Q: One acidic residue, an aspartate, stands out on the helical face of this target, a PerC family transcriptional regulator from the Klebsiella/Raoultella group. How does the starting nanobody meet it? The sequences, which may cover only one domain of the target, are numbered sequentially along each chain.
Target: MSRSAKRPPLVAVTPAAMEIEQRAIARENKGQYRLAARLWLECMDAATGEVERARIAIRRDQCIGRGNRLRQGCYAGICATSGVIYD
Starting nanobody: QVQLVESGGRLVQTGGSLRLSCAASGDIFRILGMGWFRQAPGKEREFVAAITWRGDSTYYADSVAGRFTISRDNAKNTVALQMNSLKPEDTAIYYCAAAVGLSTGAEFDYWGQGTQVTVSS

This is the structural model for those sequences.
Amino acid sequence: MSRSAKRPPLVAVTPAAMEIEQRAIARENKGQYRLAARLWLECMDAATGEVERARIAIRRDQCIGRGNRLRQGCYAGICATSGVIYD
Amino acid sequence: QVQLVESGGRLVQTGGSLRLSCAASGDIFRILGMGWFRQAPGKEREFVAAITWRGDSTYYADSVAGRFTISRDNAKNTVALQMNSLKPEDTAIYYCAAAVGLSTGAEFDYWGQGTQVTVSS
């Protein structure tokens, strides 16, 4: 039994997409929303189900929205997006 | 908590066009995205198109890409599906669905009653 499978609502069901989803969520948890949004796009491309892809697309839109709100909170030139180091 | 009402389904000829509409009411501020699905007799319900609620992404099934356009009527929480170049295989009951959630873009939990589209040869 995986400890991580217990709580977060998962949107992907294709195995390859599920792996990418976990990486996208990890980036969101670090506040790296632009990187997470790119991973959600890759997640959607890996998904084989059309409903699965639609759900991933909606999840990505939420991620982008969270990133946009963070940029609106920039002060004195410090922004989450200016400090992102691409993995 | 969200109610969806479809309209616009009718009989059309092959090659014709039709516009479906879906009005959302209730807890509309919780909507994360909306989509169209369809179900032909004897077949599984299938995805047609979706639009994200924050405003800038649309997605289409391969079978309808280039022929159908999903759009959002701003301010009224209505989505539309413009269907062009209709084919007999587009015959189905078309359902509007909404993804609503505190913690998810995950599930289309709310569904309309459907509107029948019939494309004759």
């Amino acid at each position: 039994m995986s400890r991580s499978a217990k709580r977060p609502p998962l949107v992907a069901v294709t195995p390859a997409a599920m792996e990418i989803e976990q990486r996208a969520i990890a980036r969101e948890n670090k506040g790296q929303y632009r990187l997470a949004a790119r991973l959600w796009l890759e997640c959607m491309d890996a998904a084989t189900g059309e409903v699965e892809r639609a759900r991933i697309a909606i999840r990505r839109d939420q991620c982008i929205g969270r990133g946009n709100r963070l940029r609106q909170g920039c002060y004195a030139g410090i922004c989450a997006t200016s400090g992102v180091i691409y993995d | 908590q969200v109610q969806l009402v479809e309209s616009g389904g009718r009989l059309v000829q092959t090659g014709g066009s039709l516009r479906l509409s879906c009005a959302a009411s209730g807890d509309i501020f919780r909507i994360l995205g909306m989509g169209w699905f369809r179900q032909a007799p004897g077949k599984e319900r299938e995805f047609v198109a979706a639009i994200t609620w924050r405003g800038d992404s649309t997605y289409y099934a391969d079978s309808v890409a280039g022929r159908f356009t999903i759009s959002r009527d701003n301010a009224k929480n209505t989505v539309a599906l413009q269907m062009n170049s209709l084919k007999p295989e587009d015959t189905a009951i078309y359902y509007c669905a909404a993804a609503v959630g505190l913690s998810t873009g995950a599930e289309f939990d709310y569904w309309g009653q459907g509107t029948q589209v019939t494309v004759s040869s």

A: The aspartate is target D61. In CDR2, binder R54 packs against it and bonds to it through its backbone, and T52 packs on it along with target A57 and I58. Around it lies a greasier surface: binder L32 (CDR1) packs on target I58 and Q62, F108 (CDR3) on A54, R55 and I58, Y59 on M44 and A57, and framework F37 and F47 near V51. Framework D62 forms a backbone hydrogen bond to target E50, despite their like charges. All structures and effects on binding here are computed, the effects from a prediction model's scoring of the interface; none is measured.

Q: Take CDR3 first. What about S103→R?

A: S103 only grazes target P9. The variant ranks lower, so the starting design remains the incumbent. R103 finds no lasting contact on the target, and a likely reason is that a long, charged side chain has no partner here.

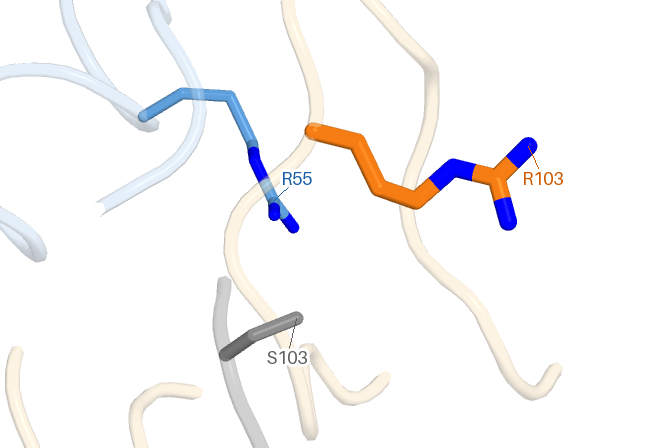
S103→R, with the old side chain in gray, the new one in orange and target R55 in blue. Only one of the repeated predictions is pictured each time, with dashes for its possible hydrogen bonds; the text follows the consensus of the predictions, so the two can differ.

Q: And M34→S, in CDR1?

A: M34 has no steady contact with the target. Even so, the substitution is predicted to be damaging, and the incumbent stands. The model no longer places the binder confidently. Direct contacts cannot explain this; the swap of a large hydrophobic side chain for a small polar one may matter within the binder itself.

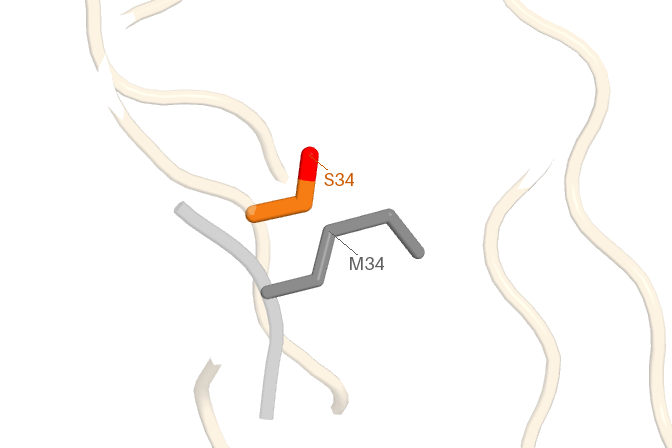
M34→S, with no target residue close enough to be drawn.

Q: What happens with three at once, L32→V/T52→K/A106→F?

A: L32 packs on target I58 and Q62, T52 on A57, I58 and D61, while A106 lightly touches R55. The variant ranks far lower and is dropped. No reliable pose emerges, so there are no new contacts to read, and the three changes cannot be separated. Shortening L32 or enlarging A106 might each contribute.

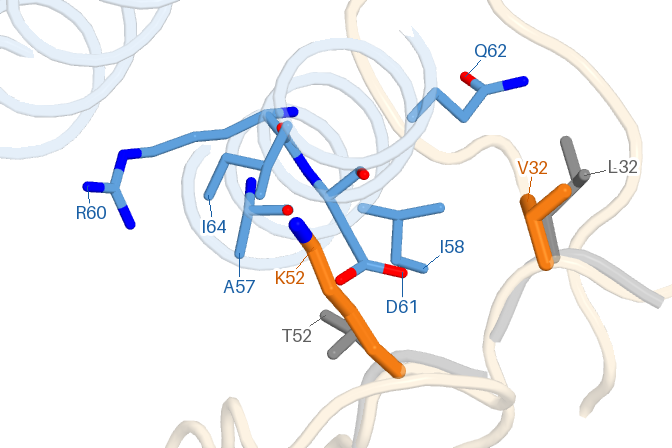
L32→V and T52→K, near target A57, I58, R60, D61, Q62 and I64.

Q: Another triple: W53→R/G55→R/A106→V?

A: W53 and G55 in CDR2 both sit lightly against target D61, and A106 against target R55. This combination is predicted to be advantageous and becomes the incumbent. The pose shifts. Binder R55 now packs on target D61 and I64 and bonds to D61 through its backbone; R53 loosely reaches D61 and the tail residues I85, Y86 and D87. V106 packs on V11, I58 and R59, with a backbone hydrogen bond to target R55. Positive charge near D61 and a modest hydrophobic side chain at 106 both look suitable, though the gain belongs to the set.

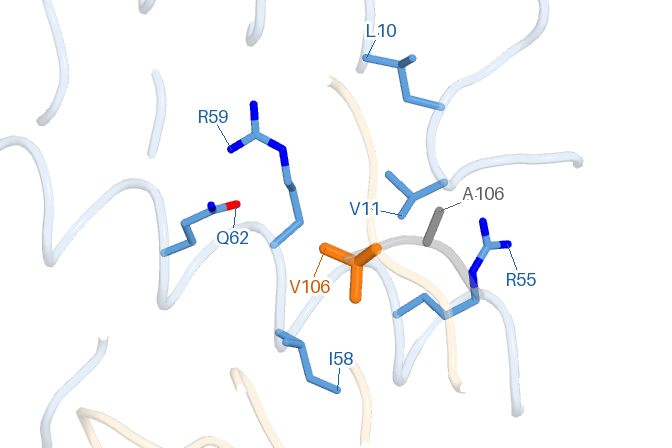
A106→V, among target L10, V11, R55, I58, R59 and Q62.

Q: With R53, R55 and V106 now in place, how does G105→L fare?

A: G105 lightly touches target L10. Its replacement is expected to reduce affinity, so G105 stays. L105 makes only a loose contact with P9 instead; the added bulk probably fits poorly at this point in CDR3.

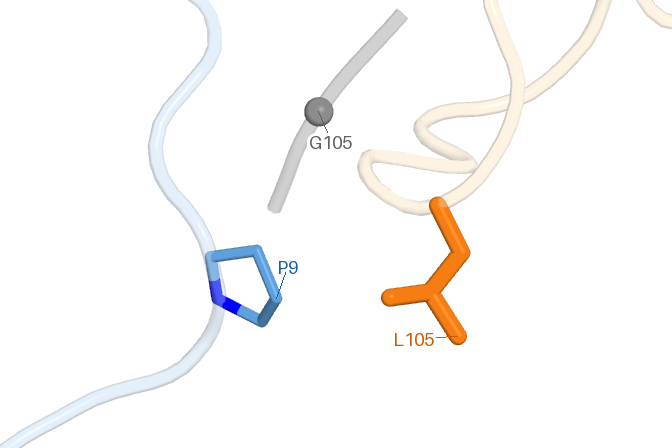
G105→L, beside target P9.

Q: Does R53→V change anything?

A: R53 has loose contacts with target D61, I85, Y86 and D87. The variant ranks lower, and R53 is kept. V53 still brushes D61 but no longer reaches the tail. Losing a long, positively charged side chain near two acidic residues is a plausible cause.

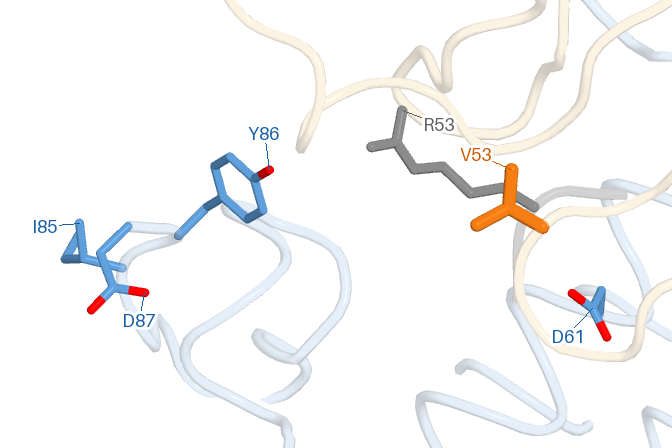
R53→V, with target D61, I85, Y86 and D87.

Q: Could position 106 take something much larger, V106→W?

A: V106 packs on target V11, I58 and R59, and its backbone bonds to target R55. The tryptophan is predicted to be severely damaging, and the incumbent keeps its valine. The model finds no dependable pose. Since this is a single substitution, size is the natural suspect: the space that suits valine probably cannot hold so large a ring system.

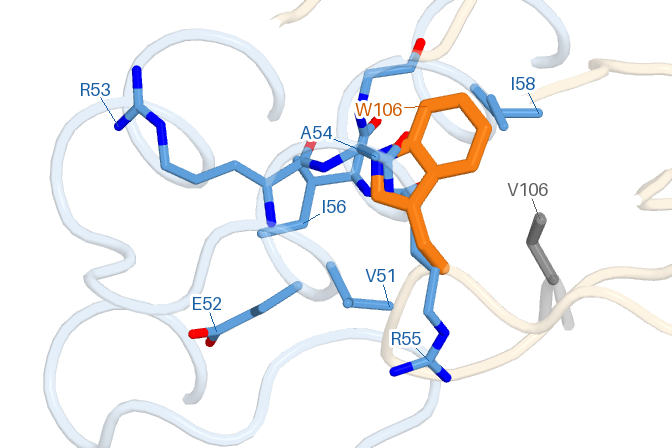
V106→W, near target residues V51 to I58.

Q: What of F29→M/T52→S/R55→W?

A: F29 grazes target V84, T52 packs on I58 and D61, and binder R55 packs on D61 and I64 while bonding to D61 through its backbone. Together the changes are expected to reduce affinity, and none is carried forward. S52 and W55 keep those listed contacts, but M29 loses its touch, and a salt bridge between binder E107 and target R55 disappears. Trading a positive charge for a neutral ring beside D61 may hurt, though the variant doesn't isolate it.

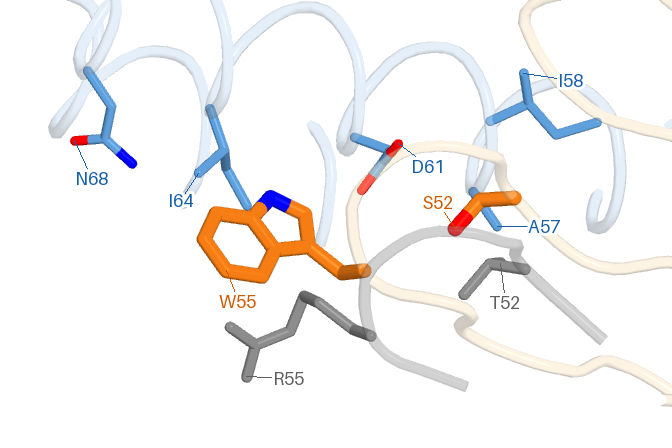
T52→S and R55→W, around target A57, I58, D61, I64 and N68.

Q: And T104→G, which removes a side chain from CDR3?

A: T104 lightly touches target L10 and R59. Removing its side chain is predicted to be advantageous, and G104 joins the incumbent. The backbone at 104 now bonds to R59, and F108 packs on A54. Having no side chain probably lets this stretch sit closer to the target.

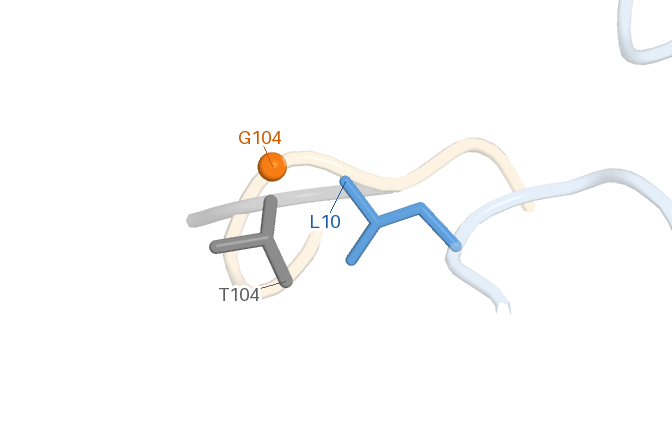
T104→G, beside target L10.

Q: Next, L32→R/T52→F/E107→D?

A: L32 loosely touches target I58, D61 and Q62; T52 packs on I58 and D61; E107 forms a salt bridge with target R55. The variant ranks far lower, leaving the incumbent untouched. Its pose is too uncertain to interpret. The shorter acid at 107 may reach target R55 less well, but any of the three could be responsible.

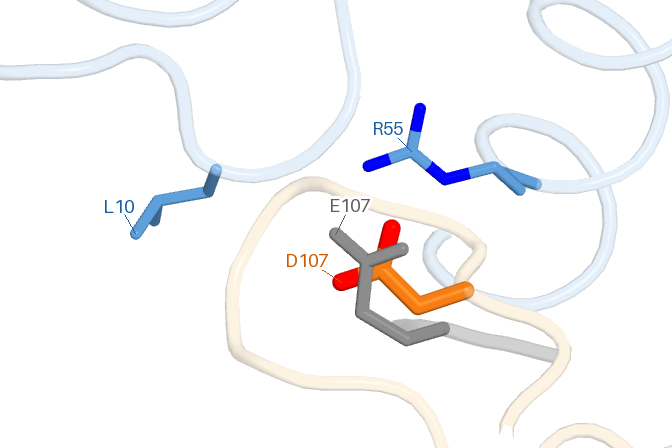
E107→D, with target L10 and R55.

Q: If leucine is one test of position 105, what about the far smaller G105→A?

A: G105 has light contact with target L10 and V11. Alanine, too, ranks lower, so the glycine remains. A105 packs on P9, and L32, T52 and V106 even pick up contacts with Q62, A57 and target R55, while F108 loses its packing on A54. The contact changes are mixed and don't settle the matter; as with leucine, any added side chain may be unwelcome here.

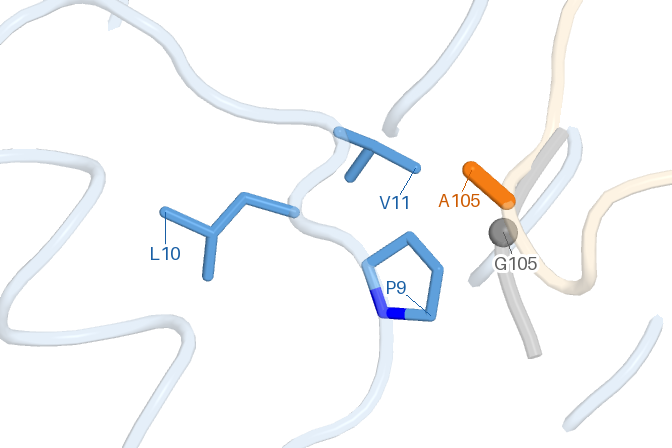
G105→A, with target P9, L10 and V11.

Q: How about G33→S/Y59→W/G104→D?

A: G33 lightly touches target I58, Y59 packs on M44 and A57, and G104 bonds to R59 through its backbone. As a set, these are predicted to be strongly damaging, and the incumbent holds. No trustworthy pose remains. The larger ring at 59 and the new side chains at two glycines are all candidates.

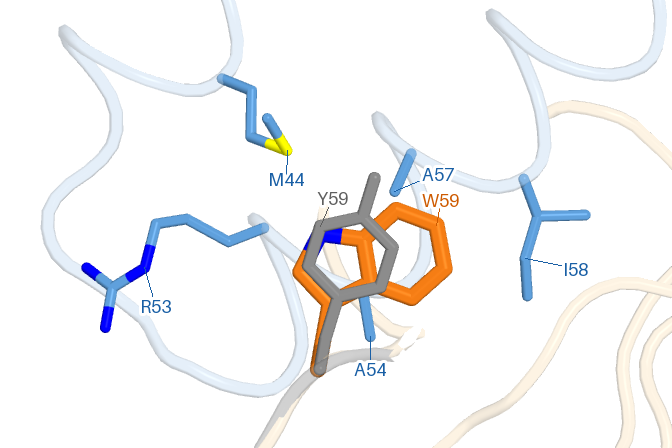
Y59→W, near target M44, R53, A54, A57 and I58.

Q: And T52→A/Y59→P/G104→S?

A: T52 packs on target I58 and D61, Y59 on M44 and A57, and G104 has its backbone bond to R59. The variant is expected to reduce affinity and is set aside. A52 keeps only D61, P59 swaps M44 for A54, and S104 merely grazes P9, without the bond to R59. L32 and V106 gain packing on Q62 and target R55, but R54 loses G65. The loss of the aromatic ring at 59 is one plausible cause among three.

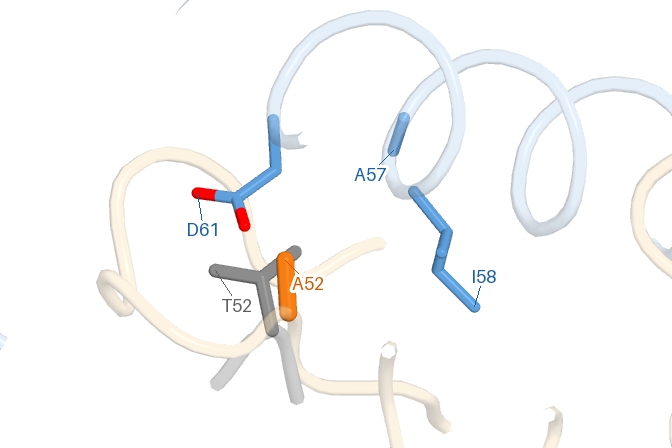
T52→A, with target A57, I58 and D61.

Q: What does G33→Q/R53→N/F108→I do?

A: G33 brushes target I58, R53 brushes D61, and F108 packs on V51, A54, R55 and I58. This variant ranks far lower, and the incumbent is unchanged. Confidence in the pose is lost. Replacing the broad aromatic ring at 108 could cost much of that packing, but the joint test cannot prove it.

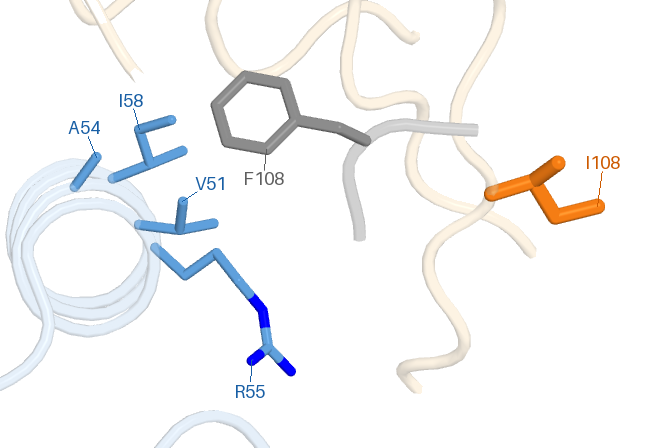
F108→I, among target V51, A54, R55 and I58.

Q: Then R53→G on its own?

A: R53 lightly touches target D61. Its loss is predicted to be damaging, so the arginine stays. G53 still touches D61, and L32, T52 and V106 gain packing, but R54 no longer packs on G65. Losing the positive charge near D61 is again a possible reason, as with valine.

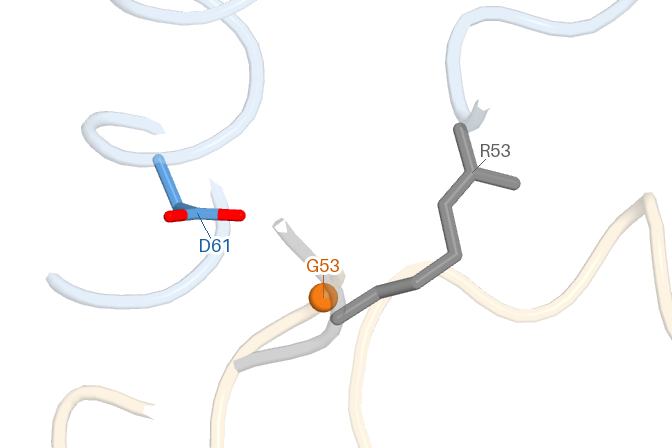
R53→G, beside target D61.

Q: Next door, what about R54→I?

A: R54 packs on target D61, G65 and N68, with a backbone bond to D61. The isoleucine ranks higher and enters the incumbent. I54 keeps that backbone bond and packs on D61, Q62 and G65. T52 and the backbone of R53 now also bond to D61, and L32 packs on Q62. A compact hydrophobic side chain seems to suit this spot better than a long charged one.

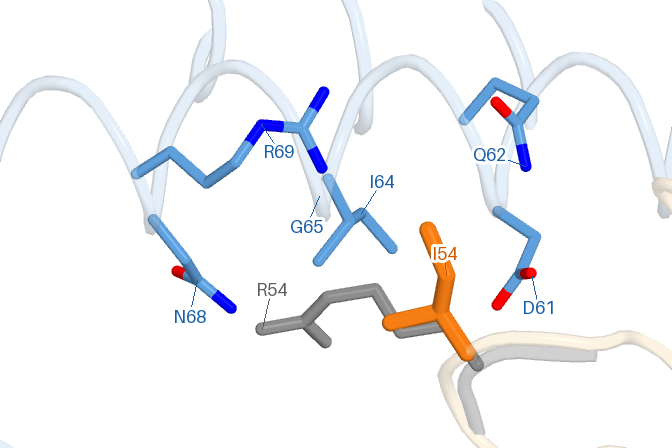
R54→I, around target D61, Q62, I64, G65, N68 and R69.

Q: With I54 present, how does R53→N behave?

A: R53 bonds to target D61 through its backbone. Asparagine is predicted to be tolerated, ranking level with the incumbent, so R53 is retained. N53 makes the same backbone bond, which probably explains why so little changes.

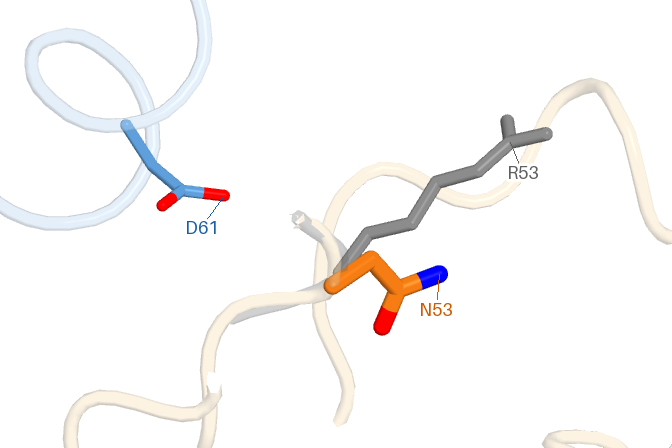
R53→N, beside target D61.

Q: So which design comes out on top?

A: The incumbent carrying W53→R, R54→I, G55→R, T104→G and A106→V. It ranks far higher than the starting design, and its modelled interface is confident.
Final nanobody: QVQLVESGGRLVQTGGSLRLSCAASGDIFRILGMGWFRQAPGKEREFVAAITRIRDSTYYADSVAGRFTISRDNAKNTVALQMNSLKPEDTAIYYCAAAVGLSGGVEFDYWGQGTQVTVSS

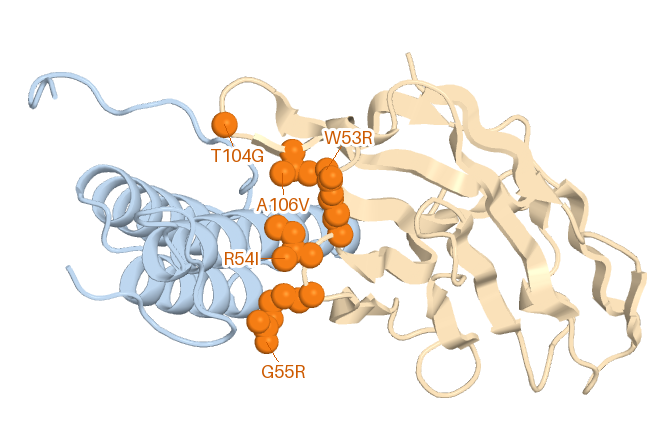
The whole final complex, with the target in pale blue, the binder in pale orange and the side chains changed from the start as orange spheres.

Q: What does this target want from a binder?

A: The predictions favor a CDR2 that gathers around target D61. Backbone bonds from 53, 54 and 55 reach it, and T52 adds another. A compact hydrophobic residue suits 54. Arginine at 55 is favored, though only tested alongside other changes. At 53, arginine outranks valine and glycine, yet asparagine does equally well once I54 is present.

In CDR3, they favor glycine at 104 and 105, and valine at 106, where tryptophan is strongly disfavored. E107 pairs with target R55, and F108 covers A54, R55 and I58; keeping both is prudent, although their replacements were never tested alone. The same doubt applies to L32, T52 and Y59, which pack on Q62, on I58 and D61, and on M44 and A57.

What to avoid is bulk at 106, side chains at 104 or 105, and a long charged residue at 103. M34 deserves care too, even though it never touches the target.